User: The target is a bacterial (Fe-S)-binding protein: MAISKRVVLHFPRPLVDQPIIYRLVKDYNLMFNILKASVTPKEEGLLVLELSGNKEDYDKSMRYLAGVGVDIQPLSRDMYRNEDKCTHCGACVTICPTGAFLVDPDTRRVRFLDDRCIACGLCIKACPLRAMEMRI
The starting design is a 92-residue minibinder: GRKKRDELLEFYDEKNRARGRELRKELEEMSDKEIRRLAEFSYASMDVYWNIVDRRLAEAGSDDLLDVDLVKKEIEEKFERIYEYYFGEKNN

Predicted complex (target, then binder):
Amino acid sequence: MAISKRVVLHFPRPLVDQPIIYRLVKDYNLMFNILKASVTPKEEGLLVLELSGNKEDYDKSMRYLAGVGVDIQPLSRDMYRNEDKCTHCGACVTICPTGAFLVDPDTRRVRFLDDRCIACGLCIKACPLRAMEMRI
Amino acid sequence: GRKKRDELLEFYDEKNRARGRELRKELEEMSDKEIRRLAEFSYASMDVYWNIVDRRLAEAGSDDLLDVDLVKKEIEEKFERIYEYYFGEKNN
Repeated sequence: MAISKRVVLHFPRPLVDQPIIYRLVKDYNLMFNILKASVTPKEEGLLVLELSGNKEDYDKSMRYLAGVGVDIQPLSRDMYRNEDKCTHCGACVTICPTGAFLVDPDTRRVRFLDDRCIACGLCIKACPLRAMEMRI
Repeated sequence: GRKKRDELLEFYDEKNRARGRELRKELEEMSDKEIRRLAEFSYASMDVYWNIVDRRLAEAGSDDLLDVDLVKKEIEEKFERIYEYYFGEKNN
């Protein structure tokens, strides 16, 4: 069964002898899209990928990544906004690292773009009305 | 037709995101107090942004009469004032 999963890969140190992307494609037969890449002030790497392939290969690749010292955080579309609680105040806009909250210039409402969300949870604490929730 | 208000929002949003990146530089160290302060900054700066746009639009009479460069200057000045209020050393 083909699957498509979004993952955050955190590289706490340079992995100079590990061709991560090459192995995901070559050894695990995964297709990938890079959704975000950044380096923290402490020279740690952050890479957000969308990986597509069969489930068995995906699971093997996750064990490979863990084995070489990559911290893996699966992304899910389980972050959601309770629209009854949201007042569109904008408190969440600056805190989101991937820009998942956009302001509509005509209505002044704040849109949540769940396809940009990495489920980091920062907006949960930022929202004064606790409109942002993560499903388990 | 792109409106001048759209250009102004893009300008504000770009500045706001850039400031957010600076303030989030150490995500693993962001305490609940820091998260709340950044959220308050986000709310306050957006509120001020809309107040500027509303006033300037009323003064101009229509979107196409807005002086975009003048409005951007006011947005930037007020944005920096709000930043200093929330993150300036004199507020320690």
How does it sit on the target?

Expert: The binder's second helix supplies most of the interface. Its Ile35 and Ala39 lie against target Ala126, Leu38, Phe41 and Ser42 gather around target Thr94, and Met46 and Trp50 cover target Val103. At either end, binder Asp32 and Asp54 form salt bridges with target Lys125 and Arg108, respectively. The first helix adds Leu9, Asn16 and Arg24. All structures and binding outcomes here are model predictions, not measurements.

User: What do the binder replacements K25Y and F41E do?

Expert: Predicted binding is greatly reduced. Binder Phe41 rests on target Thr94, a contact the glutamate gives up, while the new tyrosine only grazes target His10. The pose shifts too. Trading an interface ring for a charge is a plausible cause, though neither replacement is tested alone.

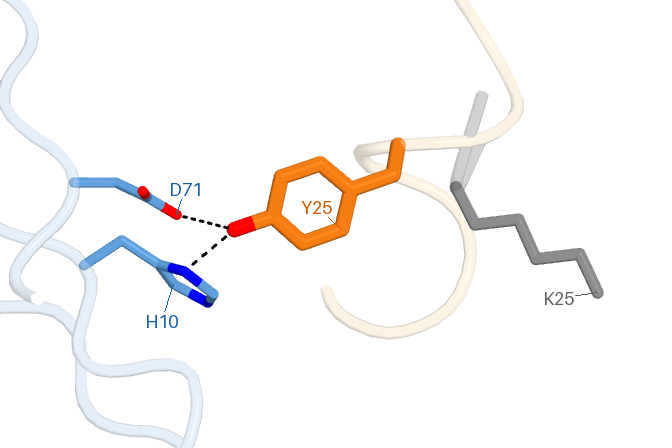
K25Y near target His10 and Asp71, with the old side chain gray, the new one orange and target residues blue. Only one of the repeated predictions is pictured each time, with dashes for its possible hydrogen bonds; the text counts only contacts that most of the models share.

User: And A44K?

Expert: Computed binding goes up, making this the parent, the design that later steps build on. Neither side chain at this second-helix position holds a target contact, so the effect seems indirect. Elsewhere, binder Leu27 settles against target Leu122, Lys125 and Ala126, while binder Asn16 leaves target Thr94.

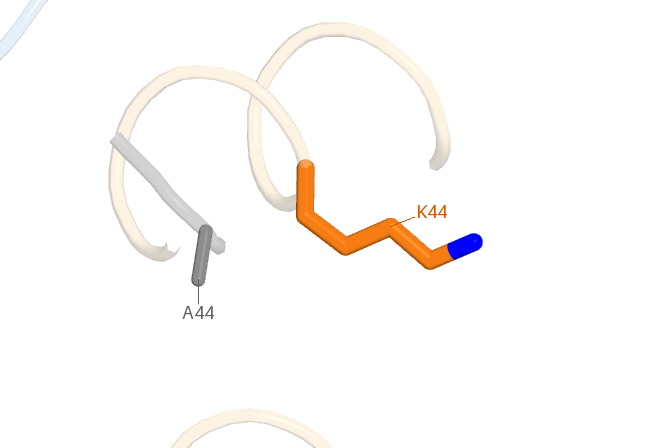
A44K, with no target residue close enough to draw.

User: What about D13E with L23Q, in the first helix?

Expert: The pair is predicted to impair binding, so the parent stays. Binder Glu13, like the aspartate, only skims target Leu102, and Gln23 loses the leucine's faint touch on target Thr94 and Ile95. These polar side chains may offer little to a largely nonpolar surface.

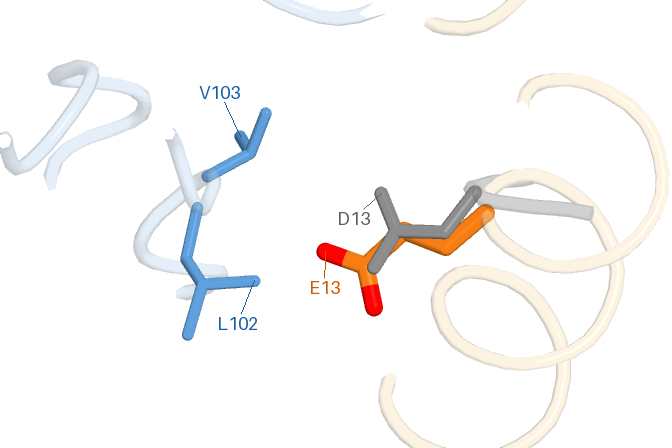
D13E beside target Leu102 and Val103.

User: How do L9M and M46E fare?

Expert: Predicted binding is essentially unchanged, and neither is kept. Binder position 9 comes away from target Pro105. Binder Met46 lies against target Cys89, Gly90 and Val103, whereas glutamate merely brushes the valine. A restored hydrogen bond from binder Asn16 to target Thr94 may offset these losses.

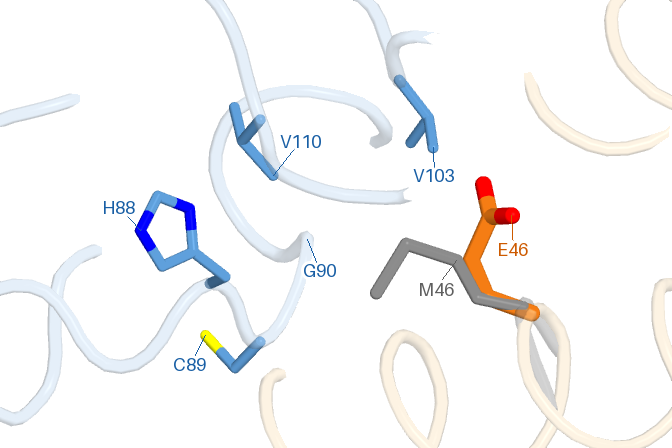
M46E with target Cys89, Gly90 and Val103.

User: What happens with W50L?

Expert: Computed binding holds about level, and the parent stands. Leucine retains the tryptophan's contacts with target Pro105 and Arg108 but no longer reaches Val103. A smaller hydrophobic side chain seems adequate, perhaps helped by a new salt bridge from binder Arg5 to target Asp106.

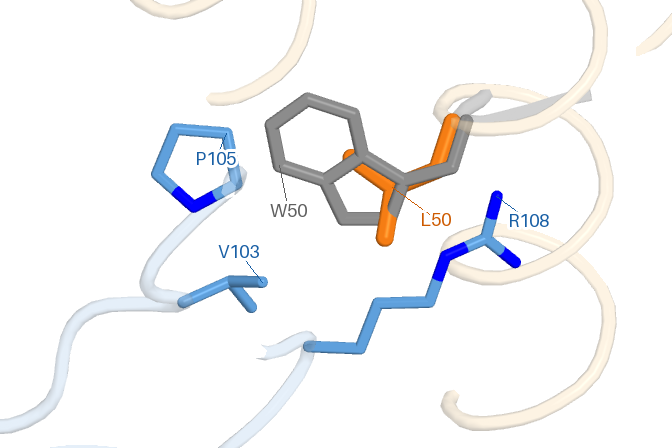
W50L beside target Val103, Pro105 and Arg108.

User: And L38V with D54P?

Expert: This step is computed to be strongly unfavorable. Binder Val38 still meets target Thr94 and Ile95 but misses Ala91, and Pro54 loses the salt bridge to target Arg108. Proline also lacks the backbone NH that a helix uses for hydrogen bonding, so either replacement could be responsible.

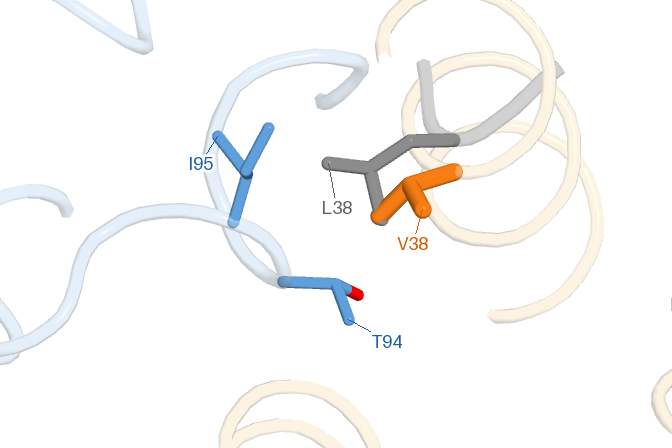
L38V beside target Thr94 and Ile95.

User: What about L9D and L38Y?

Expert: By the model, this design is far less likely to bind. The tyrosine loses the leucine's hold on target Ala91, Thr94 and Ile95, and the aspartate hardly reaches target Pro105. The ring may be too bulky for its site, although its effect cannot be separated from that of the added charge.

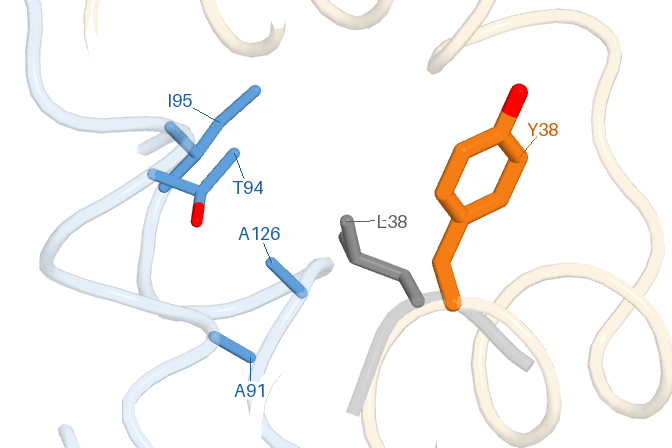
L38Y with target Ala91, Thr94, Ile95 and Ala126.

User: How about L23M with L38F?

Expert: Computed binding goes down sharply. Binder Phe38 keeps target Thr94 and Ile95 but loses Ala91, and Met23 lacks the leucine's light contact. Binder Leu27 and Ile35 also lose part of their packing, which suggests that the larger ring may disturb its neighbours.

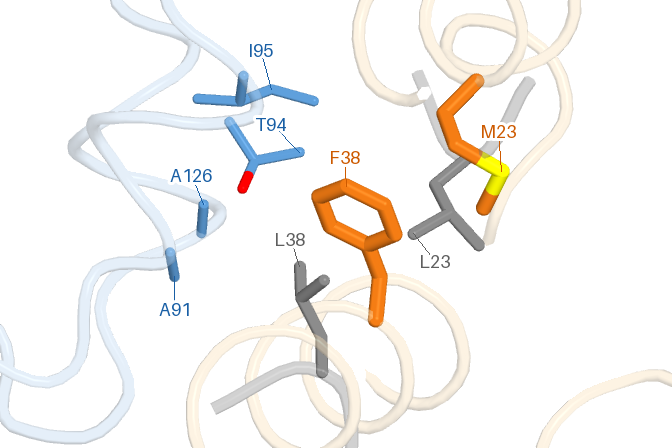
L38F and L23M with target Ala91, Thr94, Ile95 and Ala126.

User: What does E28D do?

Expert: It is predicted to impair binding, leaving the A44K design as parent. Binder Glu28, in the first helix, just reaches target Lys125. Aspartate has the same charge but is one carbon shorter and loses that touch. Reach may matter, though so faint a contact is a thin explanation.

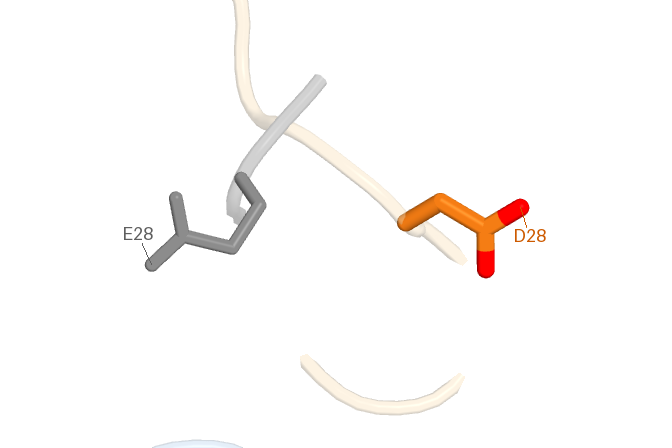
E28D, with no target residue near enough to show.

User: And D13Y with N16M?

Expert: Predicted binding is improved, and both join A44K in the parent. Where the aspartate only skims target Leu102, binder Tyr13 lies against target Val93 and Leu102 and hydrogen-bonds to the backbone of Val103. Binder Met16 rests on target Thr94, which the asparagine only grazes. Both probably help cover nonpolar surface, but this step does not divide the credit.

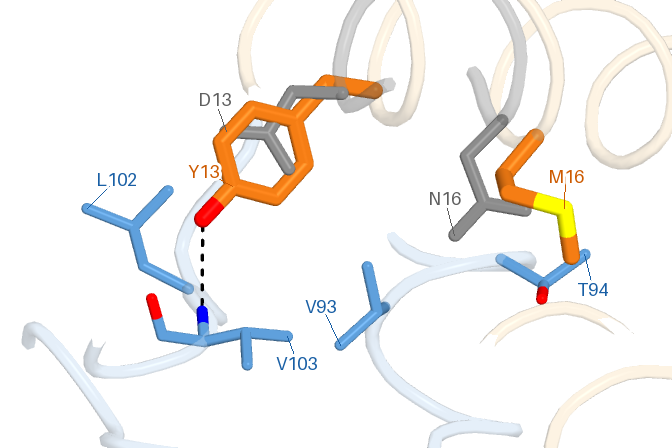
D13Y and N16M with target Val93, Thr94, Leu102 and Val103.

User: What comes of W50F?

Expert: Computed binding stays much the same, so the parent keeps tryptophan. Phenylalanine meets the same target residues, Val103, Pro105 and Arg108, suggesting that the smaller ring covers what matters here.

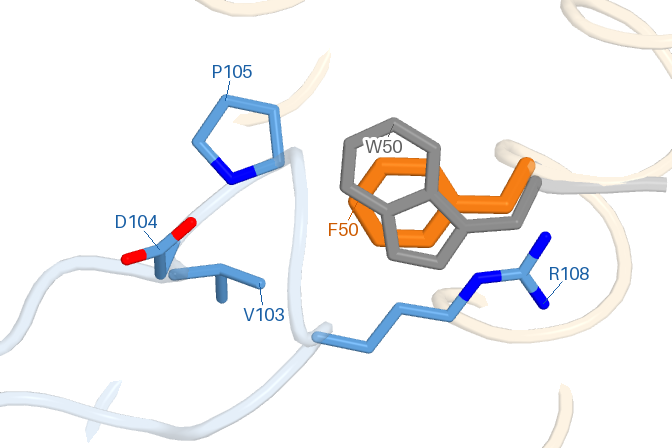
W50F with target Val103, Pro105 and Arg108.

User: And Y13F?

Expert: Predicted binding is greatly reduced. The ring still contacts target Val93 and moves from Leu102 to Val103, but without a hydroxyl it cannot hydrogen-bond to the target backbone. Since that hydroxyl is the only chemical difference, its bond probably anchors binder Tyr13, which stays in the parent.

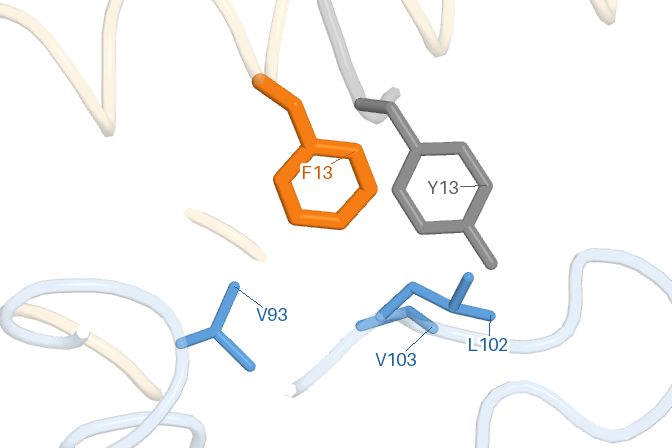
Y13F beside target Val93, Leu102 and Val103.

User: What about K15R together with W50F?

Expert: The model finds this design about as likely to bind as the parent, and it is not adopted. Binder position 15 makes no lasting target contact as lysine or arginine, and Phe50 again preserves the tryptophan's contacts.

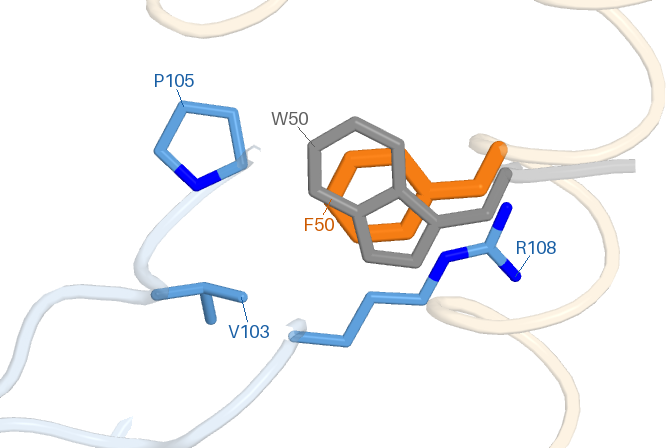
W50F against target Val103, Pro105 and Arg108.

User: How do E28D and N51D fare?

Expert: They are computed to be unfavorable. Binder Asp28 again falls short of target Lys125, while position 51 has no stable contact before or after. The pose shifts, and binder Tyr13 comes off target Val93. The result resembles that of E28D alone, so N51D need not be the cause.

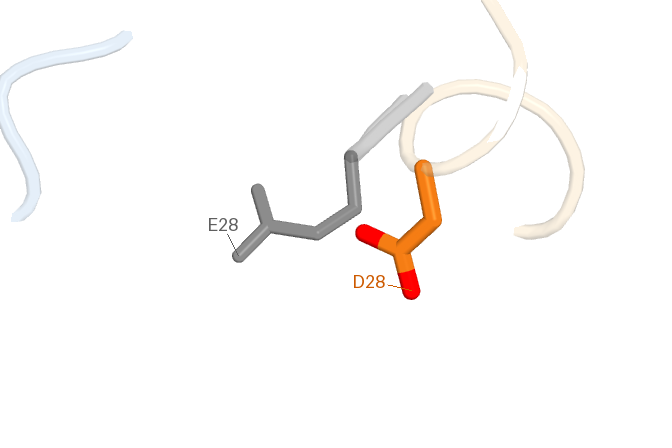
E28D, with no target residue within drawing distance.

User: What does M46R do?

Expert: Computed binding goes down. Binder Met46 fits against target Cys89 and Val103, and arginine exchanges that packing for a hydrogen bond to the backbone of target Arg108. Glutamate is tolerated here alongside L9M in an earlier parent, so lost packing may not be the whole reason. Arginine's length, or its positive charge near target Arg108, could contribute.

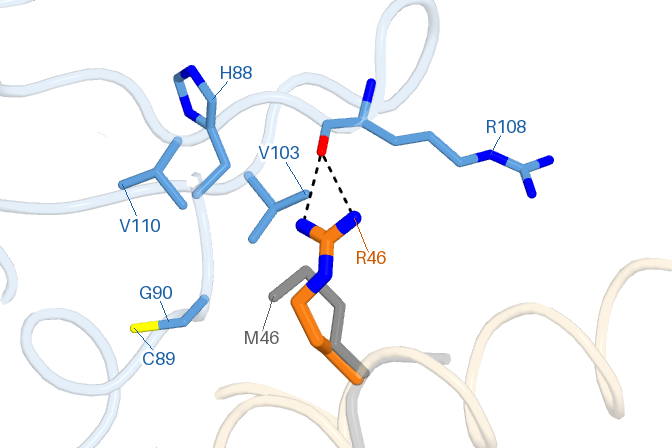
M46R among target Cys89, Val103 and Arg108.

User: And A39Q?

Expert: This replacement is predicted to impair binding severely. Binder Ala39 tucks against target Cys89 and Pro128. Glutamine keeps the proline contact and hydrogen-bonds to the backbone of target Ala126, but it loses the cysteine, and binder Leu27 and Ile35 both come off that target alanine. The longer side chain probably pries open a closely fitted patch.

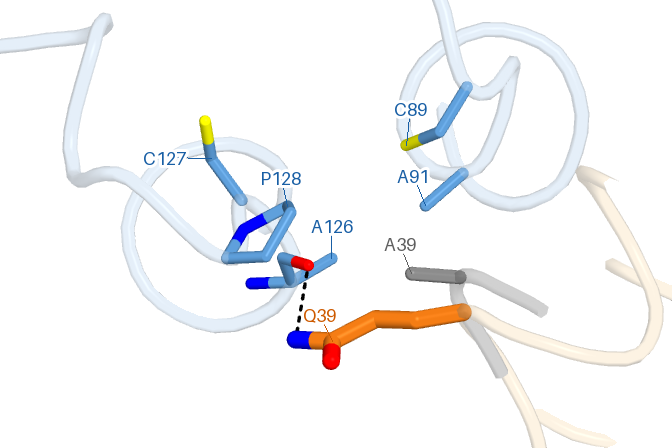
A39Q with target Cys89, Ala126 and Pro128.

User: What about Y43R with M46R?

Expert: Predicted binding is reduced. Binder Arg43 preserves the tyrosine's packing and backbone-to-backbone hydrogen bond with target Cys89. Binder Arg46 again gives up the methionine's packing, this time bonding to the backbone of target His88. M46R is unfavorable by itself in the model and could account for the result.

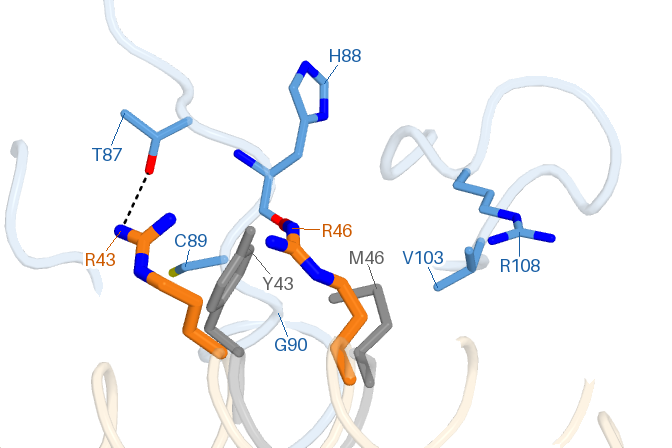
Y43R and M46R with target His88, Cys89 and Val103.

User: And M46R with N51D?

Expert: This design is less likely to bind, by the model. Binder Arg46 hydrogen-bonds to the backbones of target His88 and Arg108, while position 51 still does not engage the target. The added polar bonds apparently fail to make arginine a match for methionine.

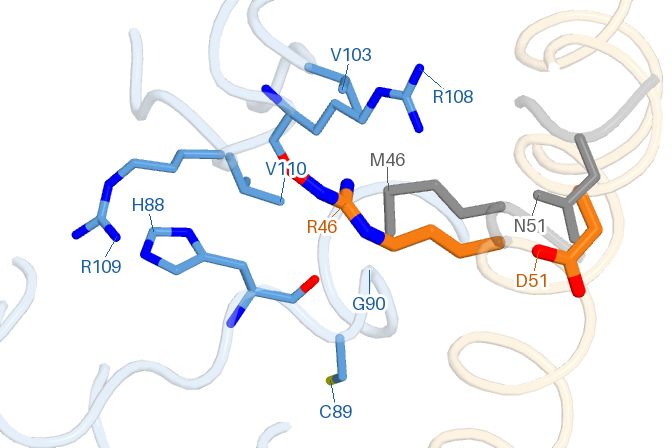
M46R and N51D with target His88, Val103 and Arg108.

User: What happens with Y43R and W50F?

Expert: Predicted binding is about unchanged, and the parent stays. Binder Arg43 holds on to target Cys89 and adds a hydrogen bond to the backbone of target Thr87, while Phe50 covers the same residues as tryptophan. This supports M46R as the liability in its earlier pairing with Y43R.

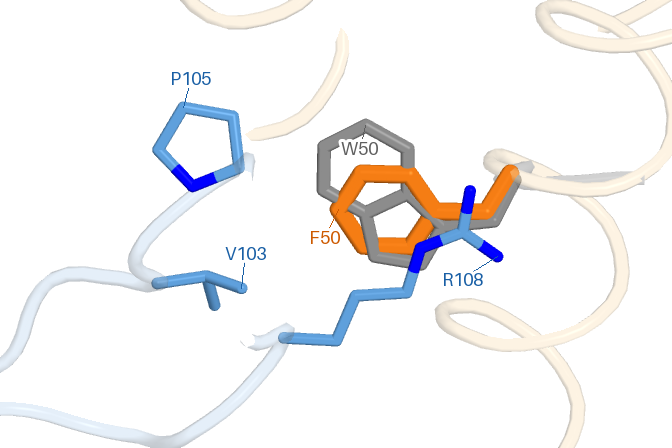
W50F next to target Val103, Pro105 and Arg108.

User: Which design comes out best overall?

Expert: The one carrying D13Y, N16M and A44K. Its predicted binding is greatly improved over the start, and the model is confident of its interface.
Its sequence is: GRKKRDELLEFYYEKMRARGRELRKELEEMSDKEIRRLAEFSYKSMDVYWNIVDRRLAEAGSDDLLDVDLVKKEIEEKFERIYEYYFGEKNN

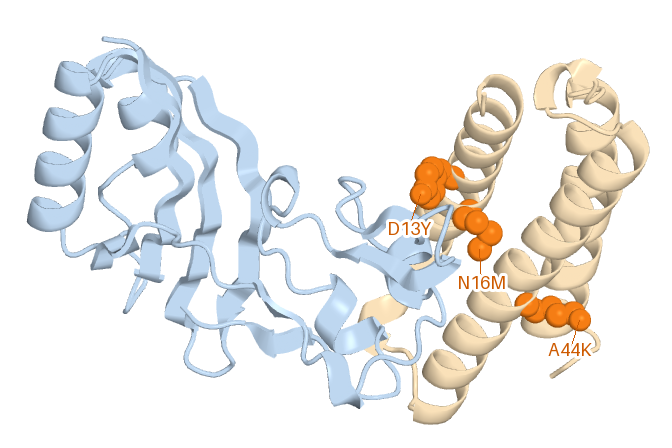
The final complex, with the target pale blue, the binder pale orange and side chains that differ from the start as orange spheres.

User: What does this target want from a binder?

Expert: The predictions favor close nonpolar packing with well-placed hydrogen bonds. On the binder's first helix, that means tyrosine at 13, its ring on target Val93 and Leu102 and its hydroxyl available to the backbone of Val103. Binder Met16 accompanies it on target Thr94, and Arg24 and Leu27 cover target Ile95 and Leu122.

On the binder's second helix, they favor a small alanine at 39, methionine at 46 and probably leucine at 38, although the alternatives at 38 all come paired with other replacements. Lysine at 44 helps without a direct contact. Binder Ile35 lies against target Ala126 and Pro128, Ser42 hydrogen-bonds to target Thr94, and Asp54 pairs with target Arg108. Binder position 50 accepts smaller hydrophobic side chains, and 43 tolerates arginine.

The predictions argue against removing the hydroxyl of binder Tyr13, enlarging Ala39 to glutamine, shortening Glu28 or putting arginine at 46. On weaker evidence from paired replacements, they also disfavor aromatic rings at 38, glutamate at 41 and proline at 54. A new hydrogen bond looks most useful here when the packing around it survives.